# Fitting a minibinder to a HIT domain protein

A protein surface that mixes nonpolar side chains with charged ones poses a chemical problem: a binder has to cover the first kind without stripping water from the second and leaving them unpaired. The target here, a HIT domain-containing protein from Methanobacteriales, offers such a surface, with nonpolar strand residues, histidines, acidic loops and a lysine-bearing helix.

Target sequence: MIILAPDQRNLGTCVVALKRDEKELSRLKDEEWADFSQLVKKLESAMRKAFNSTHFNWGCLMNSAYQEDPPCPHLHWHFIPRYKNPVEFNGKIFDDPCFGKSTMYNRDPPIKLSSNFKTEIKKHILKYLKLKSGRDDKST

The starting binder, with four helices and 94 residues: NEDDKPITSSEKELGRELFKDDDPQVGRDLIKILVEKDGSDDPKVKKLKRTIRKLVDAAGKMLEGDGDNDDLEKEVEKLKKKIKKLVKEIKAAQ

The predicted pose of the binder on its target:
């Protein structure tokens, strides 16, 4: 399952989560690893085509889950497109001021985007996700 | 969506993420409720679980190509308002 992250300081940032309950990356089933491999290929290709992304960070991070008592870790990935050059989308310029470094060093506040703007981001990503699979097309 | 299905850890985390920009305290509060009151027979807690499942399903469909993204965005916003209200009601009863 893929959702667009609310924080779009890095344009196209998504959260990827397993549909079943699982806490540990080492417990993924072989078929789930294969599914993830296909998702990585499709998602990275879509972002390059949609936004001209330079490269991608993937992080399977559990830090916040261990601030709870008892801990409640949830297996998920952050997918963070990285941009050497600014990208314009729908009249707004998105950049990556920490390019070449971890996004943890980004001190900028989260970007406030309207629901309509976020919808346009999703539609644009989906256009390039569907180029080879087509939800209504049997040939893919 | 069923009362006999436990909410998954992924559904909890995605529910938190969907509030991160708009109302991060709602995201933290829903996790606290789901951790502390898992298995509760309180109708409001059961409704919160069902509503979070619907929210996560609708948000996931947007990038899977299932349905119209304008309609799904409206549904997501409606469900987020409902979750915010449920969280307030559950906290007020504590």
């Amino acid at each position: 399952m893929i959702i667009l992250a609310p924080d779009q300081r890095n344009l196209g940032t998504c959260v990827v989560a397993l549909k079943r309950d699982e806490k540990e990356l080492s417990r993924l089933k072989d078929e789930e690893w294969a599914d993830f491999s296909q998702l990585v290929k499709k998602l990275e290709s879509a972002m390059r085509k949609a936004f001209n992304s330079t490269h991608f960070n993937w992080g399977c991070l559990m830090n916040s889950a261990y601030q709870e008592d008892p801990p409640c870790p949830h297996l998920h990935w952050h997918f963070i497109p990285r941009y050497k050059n600014p990208v314009e989308f729908n009249g707004k310029i998105f950049d990556d001021p920490c390019f070449g470094k971890s996004t943890m060093y980004n001190r900028d506040p989260p970007i406030k985007l309207s629901s309509n703007f976020k919808t346009e981001i999703k539609k644009h990503i989906l256009k390039y996700l569907k180029l080879k699979s087509g939800r209504d097309d049997k040939s893919t | 969506n069923e009362d006999d299905k436990p909410i998954t850890s992924s559904e909890k985390e995605l529910g938190r993420e969907l509030f991160k920009d708009d109302d991060p305290q709602v995201g933290r509060d829903l996790i606290k409720i789901l951790v502390e009151k898992d298995g509760s027979d309180d109708p409001k807690v059961k409704k919160l679980k069902r509503t979070i499942r619907k929210l996560v399903d609708a948000a996931g469909k947007m990038l899977e190509g299932d349905g119209d993204n304008d309609d799904l965005e409206k549904e997501v916003e409606k469900l987020k308002k409902k979750i915010k209200k449920l969280v307030k009601e559950i906290k007020a009863a504590q």

All structures and binding outcomes here come from computation rather than experiment. Each variant is compared with its parent, the best design up to that point.

## Ser9His/Asp22Glu/Glu64Gln

If you make Ser9His/Asp22Glu/Glu64Gln, predicted binding stays about the same. Binder Ser9, in helix 1, already hydrogen-bonds to target Asp21 and rests against His74. Histidine keeps both partners and also reaches target Cys72 and Pro73, while the other two positions only graze the target. The added contacts bring no clear benefit, and the parent stays.

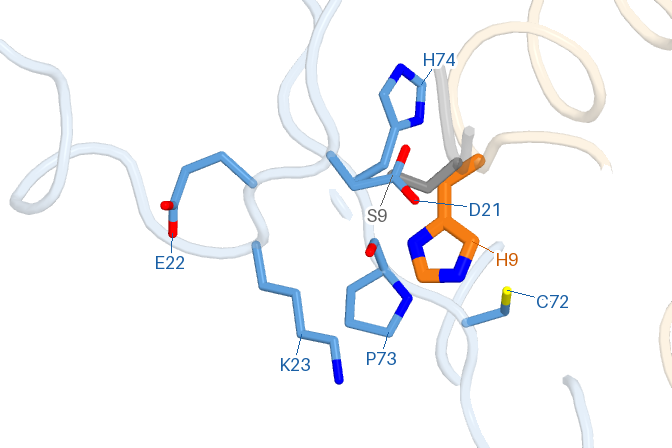
Ser9His near target Asp21, Cys72, Pro73 and His74, with the old side chain gray, the new one orange and the target residues blue. These views use one predicted model apiece and draw its polar contacts as dashes; only those that persist from model to model count as bonds in the text.

## Glu13Leu/Gly65Trp

Glu13Leu/Gly65Trp is predicted to be roughly neutral for binding. In helix 1, leucine lies against target His74 and His76 as glutamate does. The loop tryptophan reaches target Lys42 and Leu129, but contacts with target Val15 and Lys123 are lost elsewhere. Gains and losses may cancel, and neither mutation is kept.

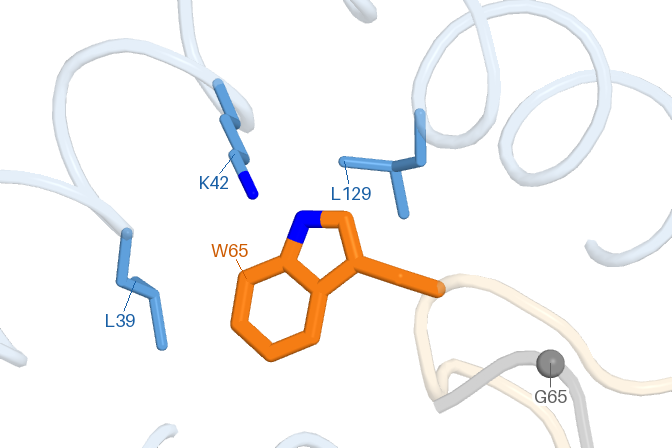
Gly65Trp near target Leu39, Lys42 and Leu129, with the old binder laid onto the new pose.

## Gly65Ile/Asp70Gln

In the model, Gly65Ile/Asp70Gln renders the binder less sticky, so it is dropped. The parent's Asp70, in helix 4, forms a salt bridge with target Lys123 that neutral glutamine cannot reproduce. That is a plausible cost, but the variant has no reliable structure, and the loop isoleucine could also contribute.

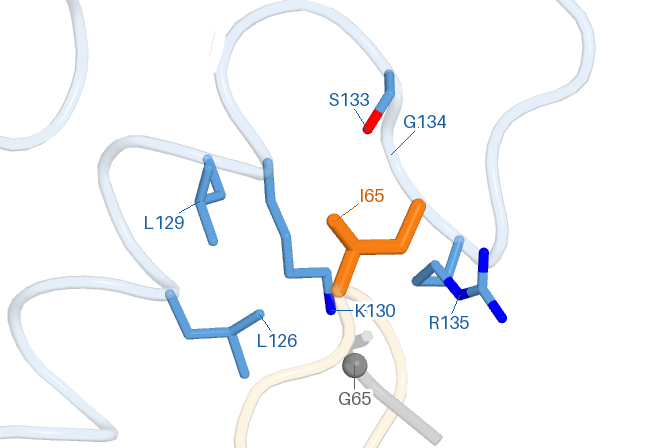
Gly65Ile near target Leu126, Leu129 and Lys130, with the variant laid onto the parent's pose.

## Glu13Ser/Ala59Phe

The computed affinity of Glu13Ser/Ala59Phe comes out behind the parent's, and the parent stays. Serine offers less surface to target His74 and His76. Phenylalanine may crowd target Ile2 and Ile3, which the helix 3 alanine only brushes. With the variant's placement uncertain, both explanations are tentative.

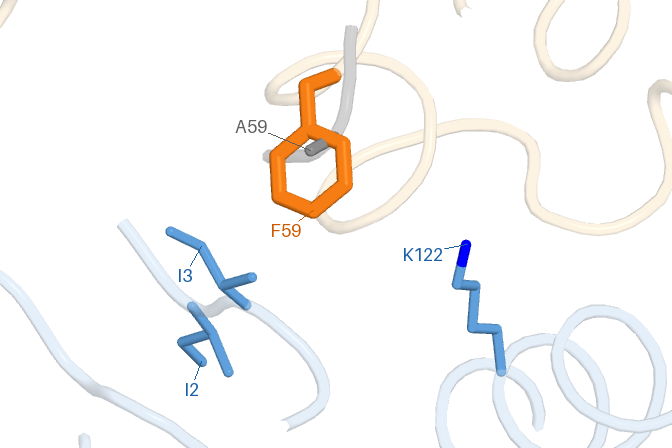
Ala59Phe beside target Ile2, Ile3 and Lys122.

## Leu63Val/Glu73Ala

On this prediction, Leu63Val/Glu73Ala would make binding weaker. Binder Leu63, in helix 3, nestles among target Ile2, Ile3, Lys122 and Ile125, and the shorter valine probably fills that space less well. Alanine also removes the helix 4 charge that pairs with target Lys122. No dependable structure emerges, and the pair is discarded.

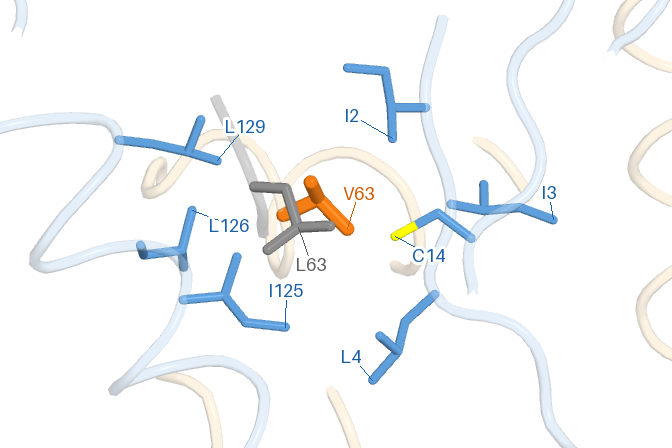
Leu63Val among target Ile2, Ile3, Leu4 and Ile125.

## Gly60His/Leu63Tyr

If you make Gly60His/Leu63Tyr, predicted binding goes down. Both mutations add bulk and polarity to helix 3 where it faces the nonpolar start of the target chain, Met1 through Ile3. Crowding is a reasonable guess, although the binder cannot be placed with confidence. The parent is retained.

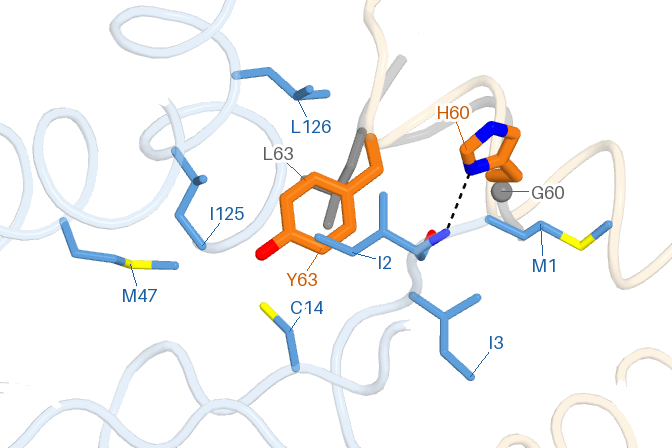
Leu63Tyr and Gly60His near target Met1, Ile2, Ile3 and Ile125.

## Ser9His/Leu18Met/Asp66Tyr

Ser9His/Leu18Met/Asp66Tyr is computed to be unfavorable for binding and is not kept. His9 has already appeared in a neutral variant, so suspicion leans toward the others. Binder Leu18 touches target Ile3, and flexible methionine may fit less well. Loop residue Asp66 has no steady target partner. Without a trustworthy structure, the cause stays open.

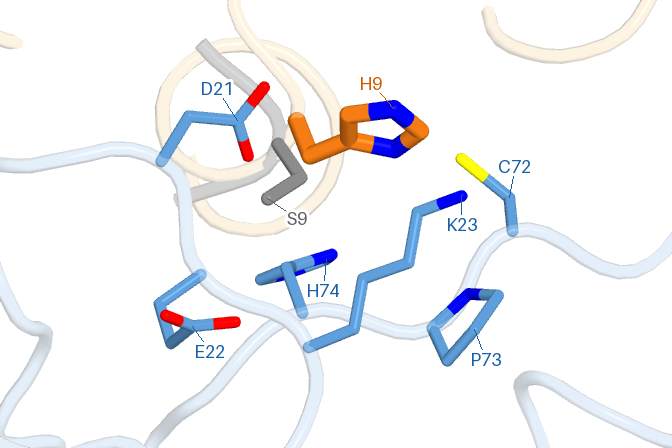
Ser9His alongside target Asp21, Cys72, Pro73 and His74.

## Met62Glu

In the model, Met62Glu renders the binder far stickier. The helix 3 methionine simply leans on target Lys122, whereas glutamate keeps that contact and adds a salt bridge. Lysine is a hydrocarbon stalk with a positive tip, and glutamate can complement both parts, which likely explains the gain.

Elsewhere, binder Glu13 gains a hydrogen bond to target His76, and binder Arg16 meets target Ala65. Because it comes alone, this mutation earns the credit, and the variant becomes the parent.

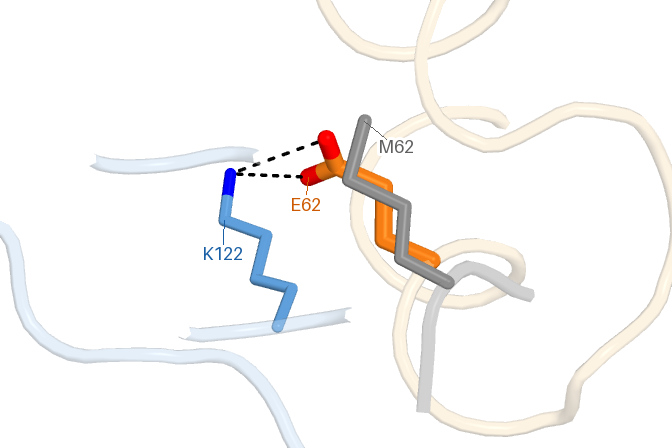
Met62Glu next to target Lys122.

## Glu17Asp/Gly60Trp

The predicted affinity of Glu17Asp/Gly60Trp comes out far behind, leaving the parent in place. Aspartate shortens the helix 1 side chain that reaches target Val15, while tryptophan puts a large ring where glycine skims target Met1, Ile2 and Ile3. Crowding at binder position 60 again seems possible, but the binding geometry is unresolved and neither mutation is tested alone.

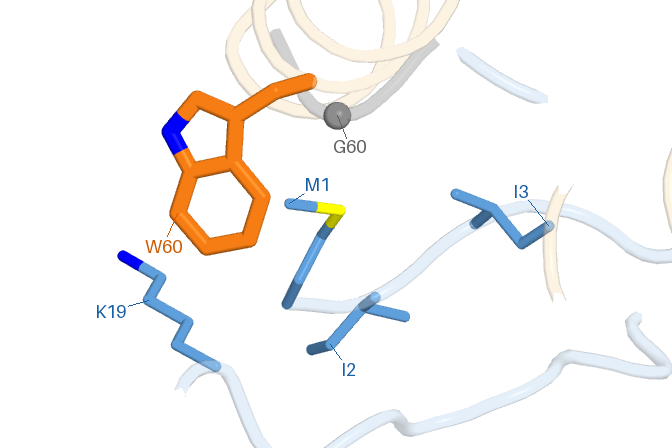
Gly60Trp near target Met1, Ile2, Ile3 and Lys19, with the variant laid onto the parent's pose.

## Leu14Ile/Glu64Ala/Asn69Leu

On this prediction, Leu14Ile/Glu64Ala/Asn69Leu would make binding stronger. In helix 4, Asn69 touches target Lys123, while leucine spans both Lys122 and Lys123, plausibly suiting their hydrocarbon stalks. Binder Ile14 keeps target Met1 and Ile3 but loses Ala17, and position 64 remains peripheral. A close approach between binder Asp70 and target Glu120, both negative, also disappears. The effects cannot be separated, and all three mutations carry forward.

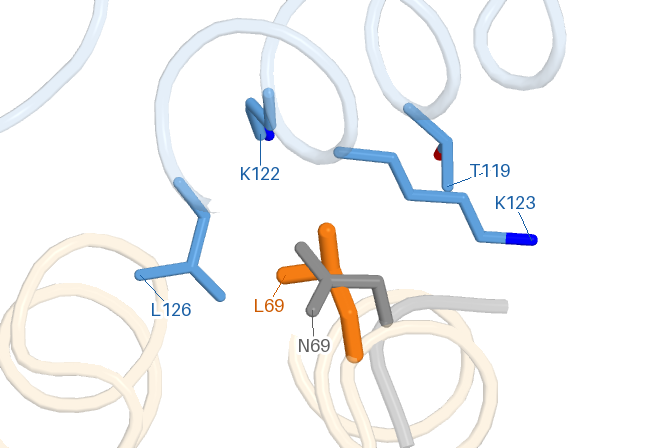
Asn69Leu beside target Thr119, Lys122, Lys123 and Leu126.

## Ser10Arg/Glu73Asp

If you make Ser10Arg/Glu73Asp, predicted binding goes up. In helix 1, arginine preserves serine's contacts with target His74 and extends to lie along target Lys19. In helix 4, the shorter aspartate retains the salt bridge to target Lys122 and trades contact with Ser115 for a hydrogen bond to Thr119. Either change in reach could help, and both join the parent.

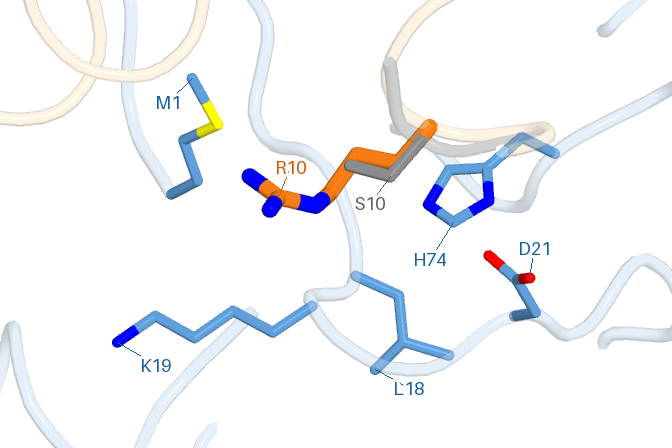
Ser10Arg near target Met1, Lys19, Asp21 and His74.

## Ile14Lys/Glu17Gln/Asp73Glu

Ile14Lys/Glu17Gln/Asp73Glu is predicted to be strongly unfavorable for binding and is rejected. Binder Lys14 still touches target Met1 and Ile3, and binder Gln17 still touches target Val15. Yet lysine brings a charge to a nonpolar patch, where shedding water is probably costly. Returning to Glu73 also gives up the hydrogen bond to target Thr119, so the blame may be shared.

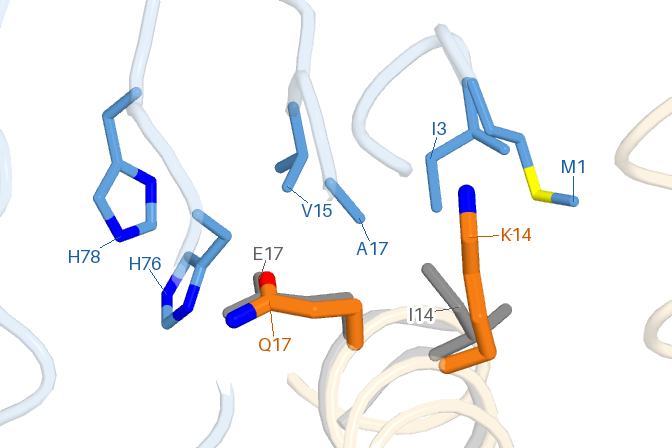
Ile14Lys and Glu17Gln facing target Met1, Ile3, Val15 and Ala17.

## Arg10Asp/Ala59Met

As modelled, Arg10Asp/Ala59Met renders the binder far less sticky. Aspartate loses the contact with target Lys19 and the backbone hydrogen bond to His74, and it may be repelled by target Asp21. Methionine presses against target Ile3, while the binder loop after helix 1 loses its links to target Asp7 and Lys118. Extra bulk could be nudging the binder aside. Neither mutation is kept.

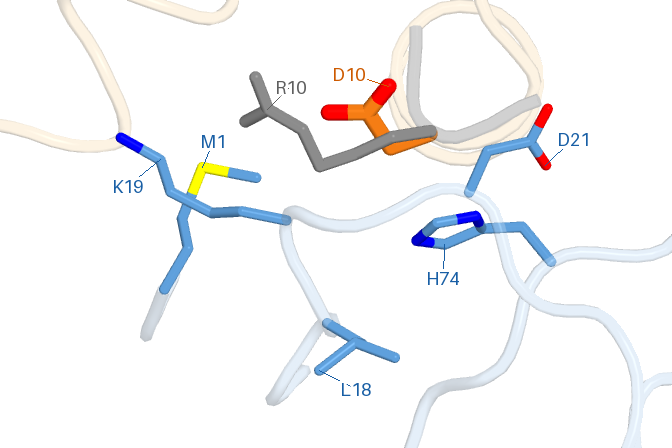
Arg10Asp near target Lys19, Asp21 and His74.

## Asp21Leu/Glu77Gln

The computed affinity of Asp21Leu/Glu77Gln comes out ahead of the parent's. The binder's own Asp21, in a loop, hydrogen-bonds to the backbone of target Asp7 but sits close to that residue's negative charge. Leucine gives up the bond, removes the likely repulsion and touches target Pro110 as well as Pro6 and Asp7.

In helix 4, Gln77 rests on target Ser115 as glutamate does. Binder Asp73 gains a hydrogen bond to that serine, while binder Asp22 and Asp73 lose their salt bridges to target Lys118 and Lys122, respectively. Relief of repulsion is an appealing explanation, though the leucine is not tested alone. Both mutations carry forward.

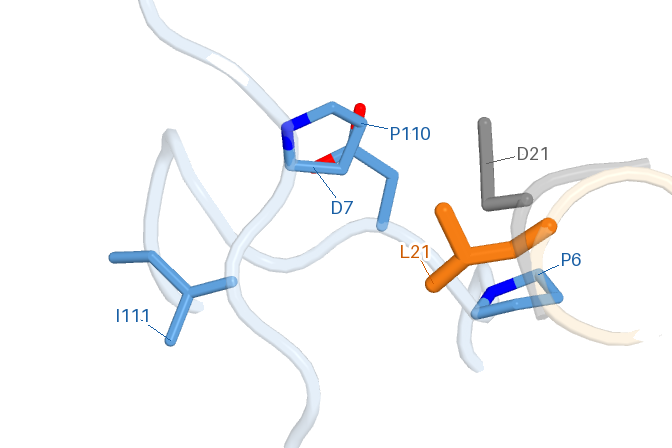
Binder mutation Asp21Leu beside target Pro6, Asp7, Pro110 and Ile111.

## Glu13Phe/Arg16Tyr

On this prediction, Glu13Phe/Arg16Tyr would make little difference to binding. In helix 1, phenylalanine adds contacts with target Val15 and Ala17 but forfeits the hydrogen bond to His76. Tyrosine replaces arginine's salt bridge to target Glu68 with a hydrogen bond. Binder Glu17 and Leu18 also lose contacts, so the rings seem to exchange one set of interactions for another. The parent stays.

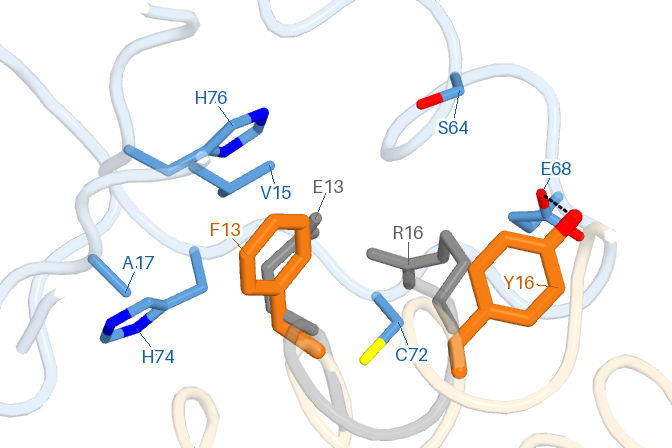
Glu13Phe and Arg16Tyr near target Val15, Ala17, Glu68, His74 and His76.

## Glu13Pro/Glu62Gln/Leu69Val

If you make Glu13Pro/Glu62Gln/Leu69Val, predicted binding falls sharply. Proline can disrupt helix 1, glutamine cannot keep the salt bridge to target Lys122, and valine has less reach toward target Lys122, Lys123 and Leu126. Any of these could matter, and there is no reliable structure to consult. The variant is set aside.

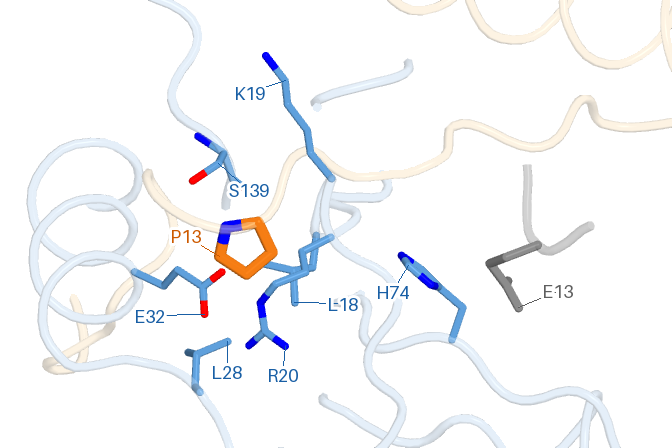
Glu13Pro with target Leu18, Lys19 and His74, with the variant laid onto the parent's pose.

## Asp73Asn/Gln77Asn

Asp73Asn/Gln77Asn is predicted to be about neutral for binding. Binder Asn73 keeps hydrogen bonds to target Ser115 and Thr119 and adds one to Asn116, while binder Asn77 now hydrogen-bonds to that same serine. Such bonds may merely replace ones made with water. The parent is unchanged.

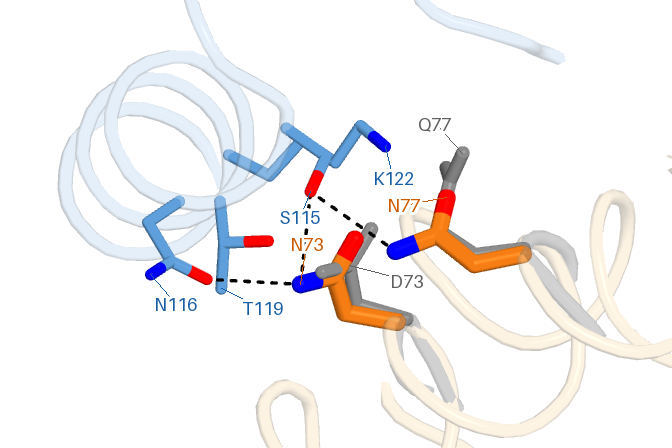
Asp73Asn and Gln77Asn alongside target Ser115, Asn116, Thr119 and Lys122.

## What this target wants from a binder

The best design of the series is the Asp21Leu/Glu77Gln variant, which is predicted to bind far better than the start and has a confidently modelled interface. In full, it carries Ser10Arg/Leu14Ile/Asp21Leu/Met62Glu/Glu64Ala/Asn69Leu/Glu73Asp/Glu77Gln.

Final sequence: NEDDKPITSREKEIGRELFKLDDPQVGRDLIKILVEKDGSDDPKVKKLKRTIRKLVDAAGKELAGDGDLDDLDKEVQKLKKKIKKLVKEIKAAQ

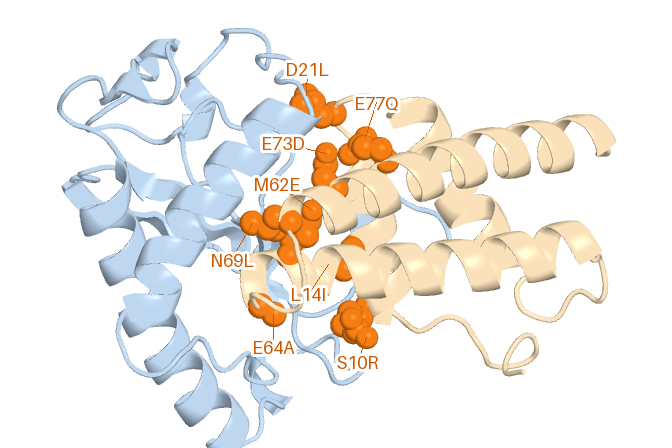
The whole final complex, with the target pale blue, the binder pale orange and the side chains that differ from the start as orange spheres.

The predictions favor medium-sized nonpolar side chains over the target's first strand, supplied by binder Ile14, Leu18 and Leu63, with small residues at binder positions 59 and 60. Along the target's lysine-bearing helix, they favor acids together with hydrocarbon. Binder Glu62 pairs with target Lys122, binder Asp70 pairs with target Lys123, and binder Leu69 lies against both lysines. Glu62 has the clearest support, since every other preference is inferred from combined mutations.

Around that core, the favored binder has Arg10 reaching target Lys19 and His74, an uncharged Leu21 beside target Asp7 and its neighboring prolines, and a short hydrogen-bonding residue, aspartate or asparagine, at position 73. Binder position 13 appears more tolerant, covering target His74 and His76 with glutamate, leucine or phenylalanine.

The predictions disfavor variants with bulk at binder positions 59 or 60, valine or tyrosine in place of Leu63, lysine on the nonpolar patch, aspartate at position 10 or proline within helix 1. Extra contacts alone often leave predicted binding unchanged, so the better guide is how well a side chain's size and charge match the surface it faces.